# Fitting an antibody to Ribonuclease Z

A leucine on a helix of bacterial Ribonuclease Z sits among the aromatic side chains of our starting antibody Fv. Nearby, the target offers a lysine, a run of acidic residues and a loop with a proline. What does this mixed surface want from a binder?

The target sequence: MIVKKGANYTLIKPKAKDFDTFLAEFDALYKGLNQTNLILDLSKITNNSAKNINQLLPMLKQSKLLKKSFIVVAQAINIESISNQITCTPTLLEAKDILEMEMIERDLGF

The starting antibody: VH: EVQLQESGPSLVKPSQTLSLTCSVTGDSDSILTLSWIRKFPGNKLEYMGYIDYDGETYYHPSLKSRISITRDTSKNQYYLQLNSVTTEDTATYYCARIFRGYWGQGTSVTVSS VL: DIVLTQSPATLSVTPGDSVSLSCRASQSVNRYLHWYQQKSHESPRLLIKYASESVSGIPSRFSGSGSGTDFTLSINSVETEDFGMYFCQQLSAGTFTFGGGTKLEIK

Folding the sequences together gives this model.
């Protein structure tokens, strides 16, 4: 798993192509990462089903309580089956744009 | 609201480097994710690439050997360089925030001997 | 790469006509498609985001529909200021490609 520091976020890129392997590794590291905004770039995962993406919801809820963004990048996802609490976008560029918006909204007290 | 304004030469000779500036003004001192796009004669649009607010770049594969996108955050300016231009690079060039749908005014560049 | 094919290339209409412009993707882009208008000597103007979402300040006569590979921009009762070029853009893949455009012109 690749962990990269950005300007205002930590970028997570799985080395594994399997979601269950990624999830096990990420779950083990999450508590050490949840004080930062997180972008999870799952574009190389081959089985990004809505069911799999929705398994991230407990950690997303914890990040939200800590006032940190939790944004998922995944291609070819049926967005209607993903929980409406999960921010999922097809490209990393859009994830960074959404993060900027969320940080501005938090600074304004939303 | 930020405003985007492109500037640079209107005429460049073949084989030279095209250098353009996107100046950002308005109510934000934030570092932007900014895209460059061009429109050819005949109204064809081409996405050229971007620089994100971390300074990471993406270039369209057809341009990758010739293009450079950079910035100077102290000046709120973003730059496009296109090397070894030909007459096929004659176009109107735009900087844009594509997820916001906000584009600069555009600047016309002719490549001619 | 994702290719966007717009049709027709040119559409000649009388003000007051209702029209539909087509954009077809070579592979699914889900709903990640924007529609732009560009009049002569102006910058592109975002009309519709994410296939069907309205944009503030855009007249309600503009609407979008579709998902996957087939998308439509509809203009109810074309006005004289609507003549110009219309482009679709996909935002599903990092190449962010544009369609070839449809020219809407006065008959």
């Amino acid at each position: 798993m690749i962990v990269k520091k950005g300007a205002n976020y930590t970028l997570i890129k799985p080395k594994a192509k399997d979601f269950d392997t990624f999830l096990a590794e990420f779950d083990a590291l999450y508590k050490g990462l949840n004080q930062t905004n997180l972008i999870l770039d799952l574009s190389k995962i081959t089985n990004n089903s809505a069911k799999n993406i929705n398994q991230l919801l407990p950690m997303l809820k914890q990040s939200k309580l800590l006032k940190k963004s939790f944004i998922v990048v995944a291609q070819a996802i049926n967005i209607e089956s993903i929980s409406n609490q999960i921010t999922c976008t097809p490209t990393l560029l859009e994830a960074k744009d959404i993060l900027e918006m969320e940080m501005i909204e938090r600074d304004l007290g939303f | 609201e930020v405003q985007l304004q492109e500037s640079g030469p209107s005429l460049v000779k073949p084989s030279q480097t095209l250098s353009l500036t996107c100046s950002v003004t308005g109510d934000s001192d934030s570092i932007l994710t900014l895209s460059w796009i061009r429109k050819f004669p005949g109204n064809k649009l081409e996405y050229m690439g971007y620089i994100d607010y971390d300074g990471e770049t993406y270039y369209h594969p057809s341009l990758k050997s010739r293009i450079s996108i950079t910035r100077d955050t102290s000046k709120n300016q973003y730059y496009l360089q296109l090397n070894s231009v030909t007459t096929e690079d004659t176009a109107t060039y735009y900087c844009a925030r594509i997820f916001r749908g906000y584009w600069g005014q555009g600047t016309s560049v002719t490549v001619s001997s | 790469d994702i290719v966007l094919t717009q049709s027709p290339a040119t559409l000649s209409v009388t003000p007051g006509d209702s029209v539909s412009l087509s954009c077809r993707a070579s592979q699914s882009v889900n709903r990640y498609l924007h529609w732009y208008q560009q009049k002569s000597h102006e910058s592109p103007r975002l009309l519709i985001k994410y296939a069907s979402e309205s944009v503030s300040g855009i007249p309600s006569r503009f609407s979008g529909s579709g998902s996957g590979t087939d998308f439509t921009l509809s203009i109810n009762s074309v006005e004289t200021e609507d003549f110009g070029m219309y482009f679709c853009q996909q935002l599903s893949a990092g190449t962010f490609t544009f369609g070839g455009g449809t020219k809407l012109e006065i008959k």

Every structure and binding effect here is computed, not measured. Each mutant is built on, and compared with, the best design so far, called the reference. Numbering runs sequentially along each chain.

## 1. Light-chain position 92

The change is S to Y in CDR-L3, where the serine's backbone hydrogen-bonds to target Q75. Would it be a gain or a loss for predicted binding?

Result: A gain, and this mutant becomes the reference. Y92 keeps the backbone bond and packs against target Q75 and P90, probably helping by covering more of the loop surface. Heavy-chain Y53 and R100 also gain contacts.

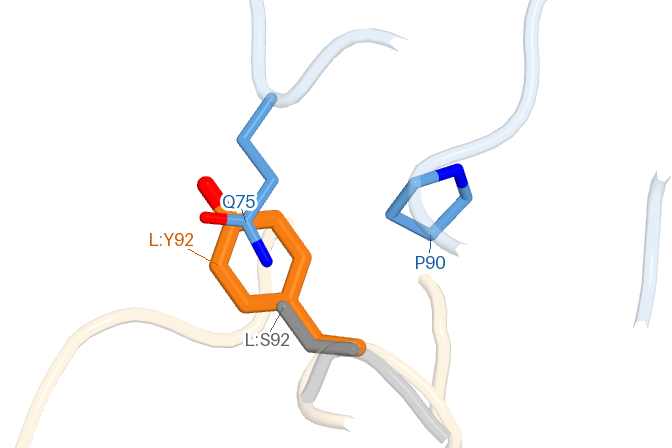
S (gray) to Y (orange) at light-chain position 92, with target Q75 and P90 in blue. Each close-up shows one of several predicted models, with close polar atoms joined by dashes; some don't hold up in repeat predictions, and the text doesn't count them.

## 2. Heavy-chain position 99

In CDR-H3, F99 lies against target L93, E94 and D97. Does F to Y compromise predicted recognition?

Result: Yes, severely. No reliable binding pose emerges. One possibility is that this spot tolerates an added polar group poorly.

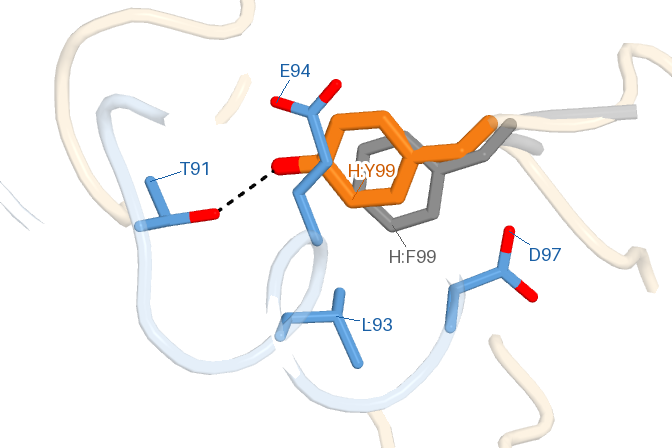
F to Y at heavy-chain position 99, with target T91, L93, E94 and D97.

## 3. Heavy-chain position 50

Y50 in CDR-H2 rests on target L93. Does Y to F enhance modelled binding?

Result: No, it greatly reduces it, and the pose becomes uncertain. Only a hydroxyl is removed, and the tyrosine's target contacts do not explain why that matters.

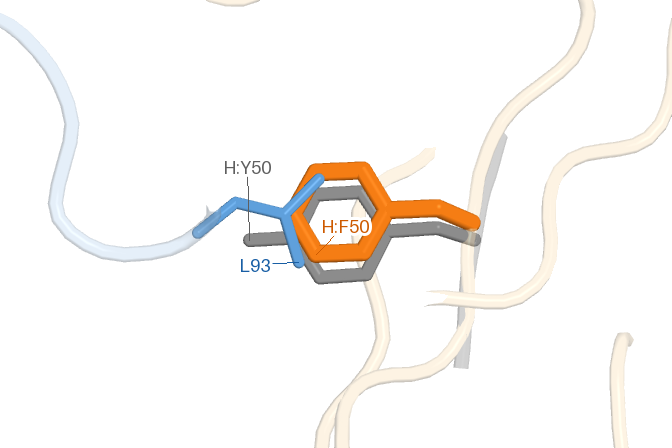
Y to F at heavy-chain position 50, laid onto the reference pose beside target L93.

## 4. Light-chain position 32

Y32 in CDR-L1 touches target I79 and P90 and hydrogen-bonds to the backbone of C88. Is the Y to L mutant expected to bind worse?

Result: Yes, far worse, with no dependable pose. Leucine has neither the flat ring nor the hydroxyl, and either loss could matter.

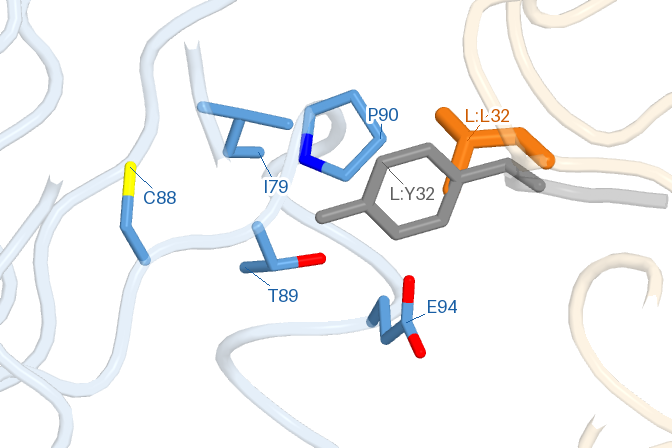
Y to L at light-chain position 32, laid onto the reference pose near target I79, C88 and P90.

## 5. Light-chain position 91

L91 in CDR-L3 only grazes target P90 and T91. Would L to T be a predicted gain or loss for binding?

Result: A gain, giving a new reference. Threonine brushes the same residues plus target E94. A smaller, polar side chain may suit that acidic neighbor, though such faint contacts leave the cause open.

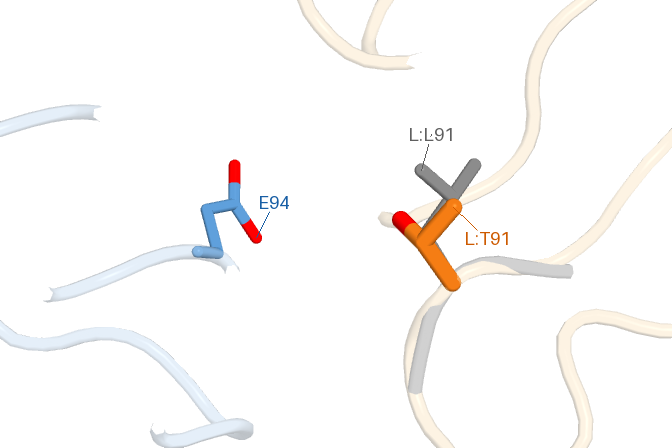
L to T at light-chain position 91, with target E94.

## 6. Heavy-chain position 34, light-chain positions 31 and 93

This mutant combines L to I at heavy-chain position 34, R to K at light-chain position 31 and A to S at light-chain position 93. The first two, in CDR-H1 and CDR-L1, have no lasting target contact, while the alanine skims target Q75 and T91. Does the combination enhance predicted binding?

Result: Yes, and all three changes join the reference. Their own contacts stay much the same, but light-chain Y32 now reaches target E94. The benefit may be indirect, and no single change can take the credit.

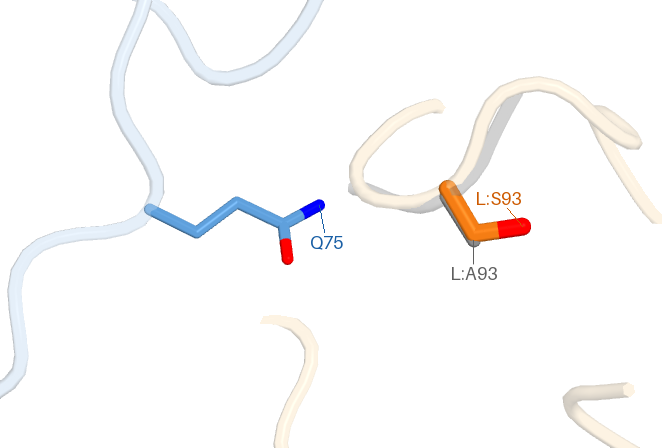
A to S at light-chain position 93, with target Q75.

## 7. Heavy-chain position 99

F99 still sits against target L93, E94 and D97. Is the F to H mutant predicted to bind worse?

Result: Yes, far worse. Histidine keeps those neighbors and even hydrogen-bonds to E94, but heavy-chain T33 loses its packing with target L93, as does light-chain Y32 with target E94. With tyrosine also faring badly, this position seems to prefer a nonpolar ring.

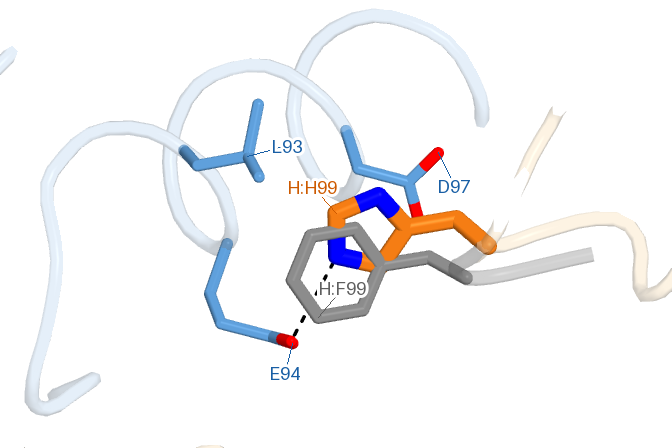
F to H at heavy-chain position 99, with target L93, E94 and D97.

## 8. Heavy-chain positions 53 and 56, light-chain position 32

The heavy-chain changes are Y to W at position 53, which touches target A7 and K96, and E to D at position 56, which forms a salt bridge with target K4. The light-chain change is Y to M at position 32, which contacts target C88, P90 and E94. Would the set be a gain or a loss for modelled binding?

Result: A large loss. W53 packs more broadly, but the shorter D56 swaps target K4 for K96, and M32 retains only target P90. Heavy-chain D54 also loses its bond to the target's A7 backbone. The lost polar contacts may outweigh the added packing, but the changes cannot be judged separately.

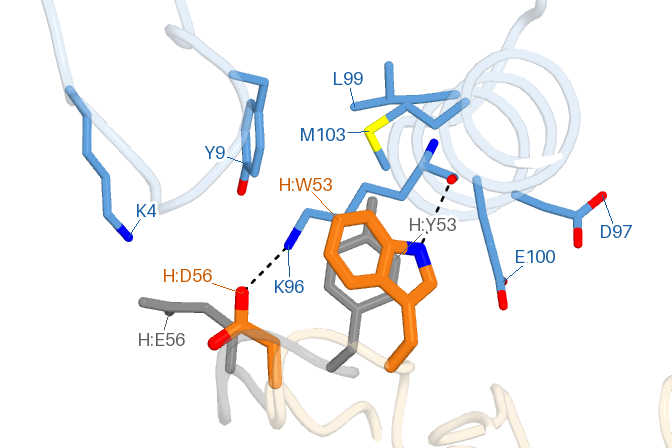
Y to W at heavy-chain position 53 and E to D at 56, with target residues including K4, Y9, K96 and E100.

## 9. Heavy-chain position 33

T33 in CDR-H1 leans on target L93. Would T to S be a gain or a loss for predicted binding?

Result: A gain, and it is carried forward. Serine hardly reaches L93, and light-chain Y32 stops packing against target E94. However, heavy-chain R97 gains a salt bridge with target E100, and light-chain F96 settles against target T91. Removing a methyl group may let the interface seat better.

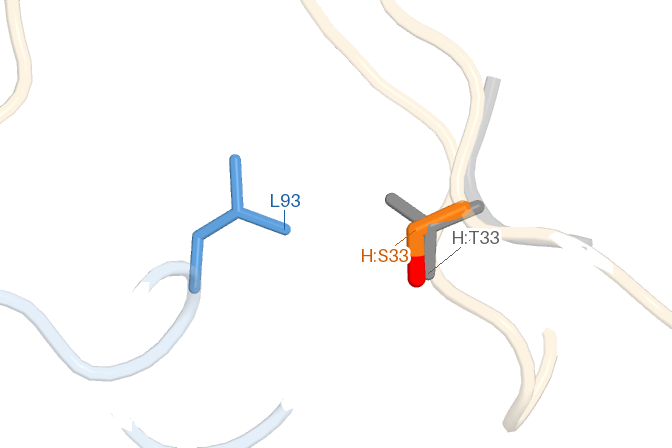
T to S at heavy-chain position 33, with target L93.

## 10. Light-chain position 52

S52 in CDR-L2 makes no consistent contact with the target. Does S to T compromise predicted recognition?

Result: No, it is essentially unaffected, and the reference stays. Threonine also remains out of contact, which likely explains the indifference.

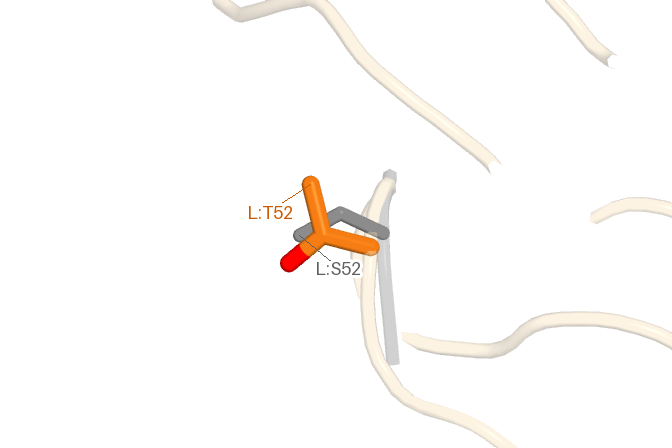
S to T at light-chain position 52, with no target residue close enough to draw.

## 11. Heavy-chain positions 29 and 58, light-chain position 52

D to I at heavy-chain position 29 (CDR-H1) and Y to G at 58 (CDR-H2) accompany S to T at light-chain position 52. None of the old residues steadily engages the target. Does this mutant enhance computed binding?

Result: No, it is about the same, so the changes are not kept. The new residues do not engage the target either.

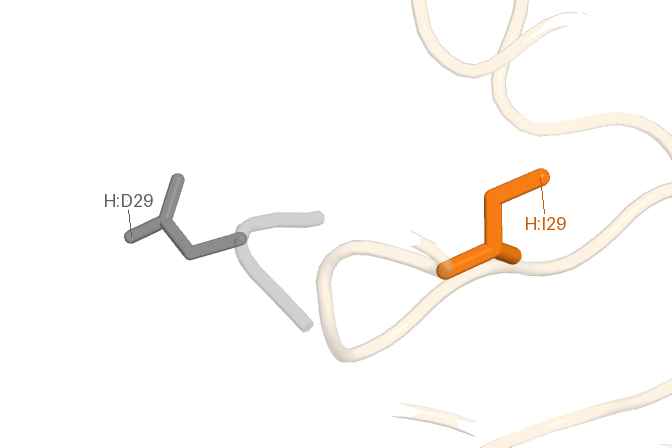
D to I at heavy-chain position 29, with the reference laid onto the mutant's pose and no target residue nearby.

## 12. Heavy-chain position 54, light-chain positions 50 and 91

Heavy-chain D54, in CDR-H2, forms a salt bridge with target K96 and hydrogen-bonds to Y9 and the A7 backbone. Light-chain Y50 hydrogen-bonds to target E94, which light-chain T91 grazes. With D to V, Y to K and T to M respectively, is the mutant expected to bind worse?

Result: Yes, far worse, and the antibody cannot be placed with confidence. Losing polar contacts on both chains is a plausible cause, though no change is isolated.

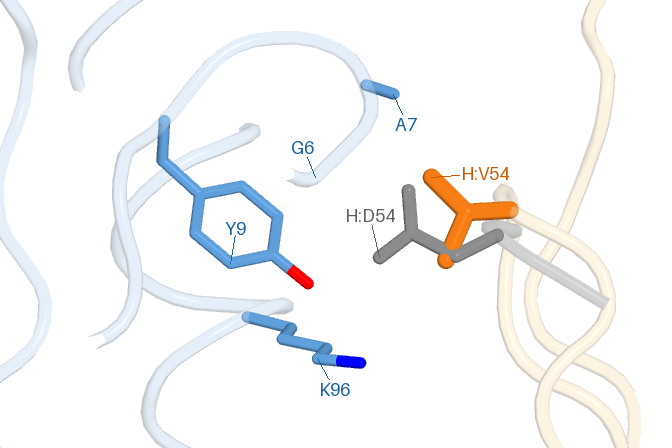
D to V at heavy-chain position 54, laid onto the reference pose with target G6, A7, Y9 and K96.

## 13. Heavy-chain position 54

Here the only change is D to Y, at the aspartate linking target A7, Y9 and K96. Would it be a predicted gain or loss for binding?

Result: A large loss. Tyrosine lies against target A7, N8 and Y9 without the hydrogen bonds or salt bridge. Heavy-chain E56 picks up target K96, apparently too little to compensate.

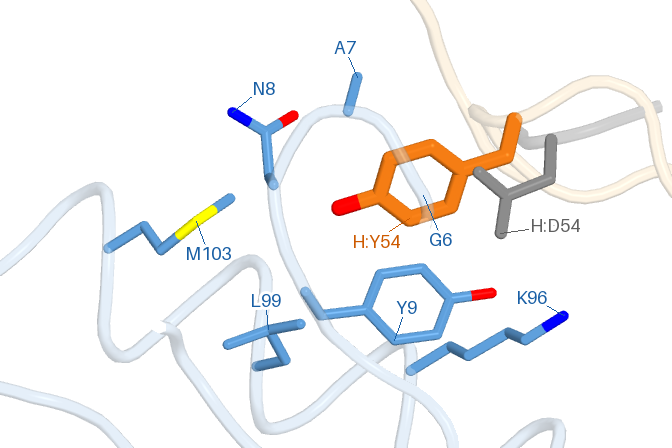
D to Y at heavy-chain position 54, with target residues including A7, N8, Y9 and K96.

## 14. Heavy-chain position 58

Y58 has no regular partner on the target. Does Y to G alone compromise modelled recognition?

Result: No, it is roughly unchanged, and the reference stands. Glycine makes no steady contact either, so the ring appears dispensable at this interface.

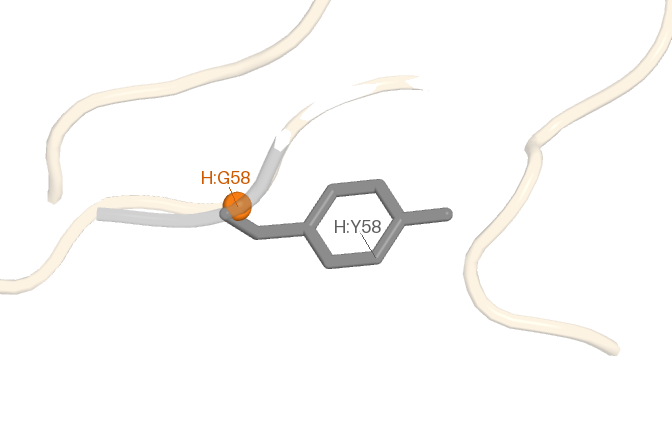
Y to G at heavy-chain position 58, with no target residue in drawing range.

## 15. Heavy-chain position 54

D to L replaces the aspartate bonded to target A7, Y9 and K96 with a similarly shaped side chain. Is this mutant predicted to bind worse?

Result: Yes, far worse. Leucine merely touches target N8 and Y9, and heavy-chain Y53 loses its bond to the target's K96 backbone. Valine, tyrosine and leucine all lack the carboxylate, suggesting that charge and hydrogen bonding matter most here.

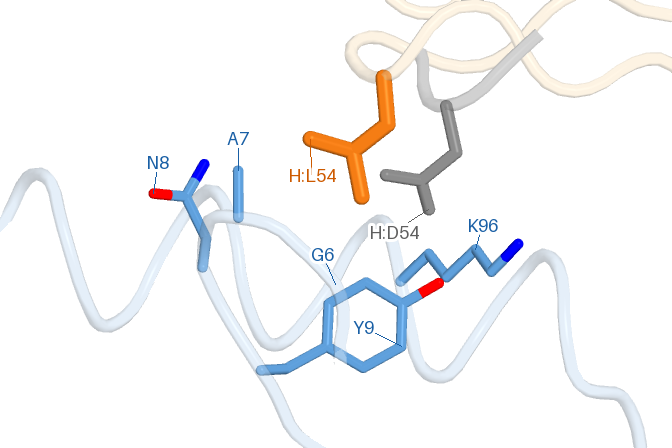
D to L at heavy-chain position 54, with target G6, A7, N8, Y9 and K96.

## What this target wants

The best design is mutant 9: VH: EVQLQESGPSLVKPSQTLSLTCSVTGDSDSILSISWIRKFPGNKLEYMGYIDYDGETYYHPSLKSRISITRDTSKNQYYLQLNSVTTEDTATYYCARIFRGYWGQGTSVTVSS VL: DIVLTQSPATLSVTPGDSVSLSCRASQSVNKYLHWYQQKSHESPRLLIKYASESVSGIPSRFSGSGSGTDFTLSINSVETEDFGMYFCQQTYSGTFTFGGGTKLEIK

It carries heavy-chain S33 and I34 with light-chain K31, T91, Y92 and S93. Its predicted binding is far better than the starting design's, and its interface is confidently modelled.

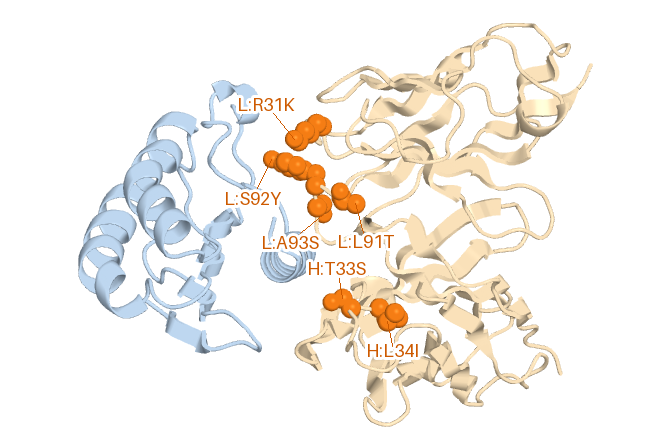
The final complex, with the target pale blue, the binder pale orange and side chains that differ from the start as orange spheres.

The predictions favor an aromatic core around target L93, built from heavy-chain Y50 and F99 and light-chain F96. Along the target's P90 loop, they favor tyrosines at light-chain positions 32 and 92. Smaller polar residues do well beside these rings: serine at heavy-chain position 33 and threonine at light-chain position 91.

The favored design also matches the target's charges. Heavy-chain D52 and D54 meet target K96, and heavy-chain E56 meets target K4. Heavy-chain R97 and R100 cover the target's acidic D97 and E100 patch, while light-chain Y50 hydrogen-bonds to target E94. Of these binder residues, only D54 is tested alone.

The predictions argue against polar rings at heavy-chain position 99, uncharged replacements for heavy-chain D54, removing the hydroxyl of heavy-chain Y50 and making light-chain Y32 aliphatic. Changes at heavy-chain positions 29 and 58 or light-chain position 52 appear to offer little.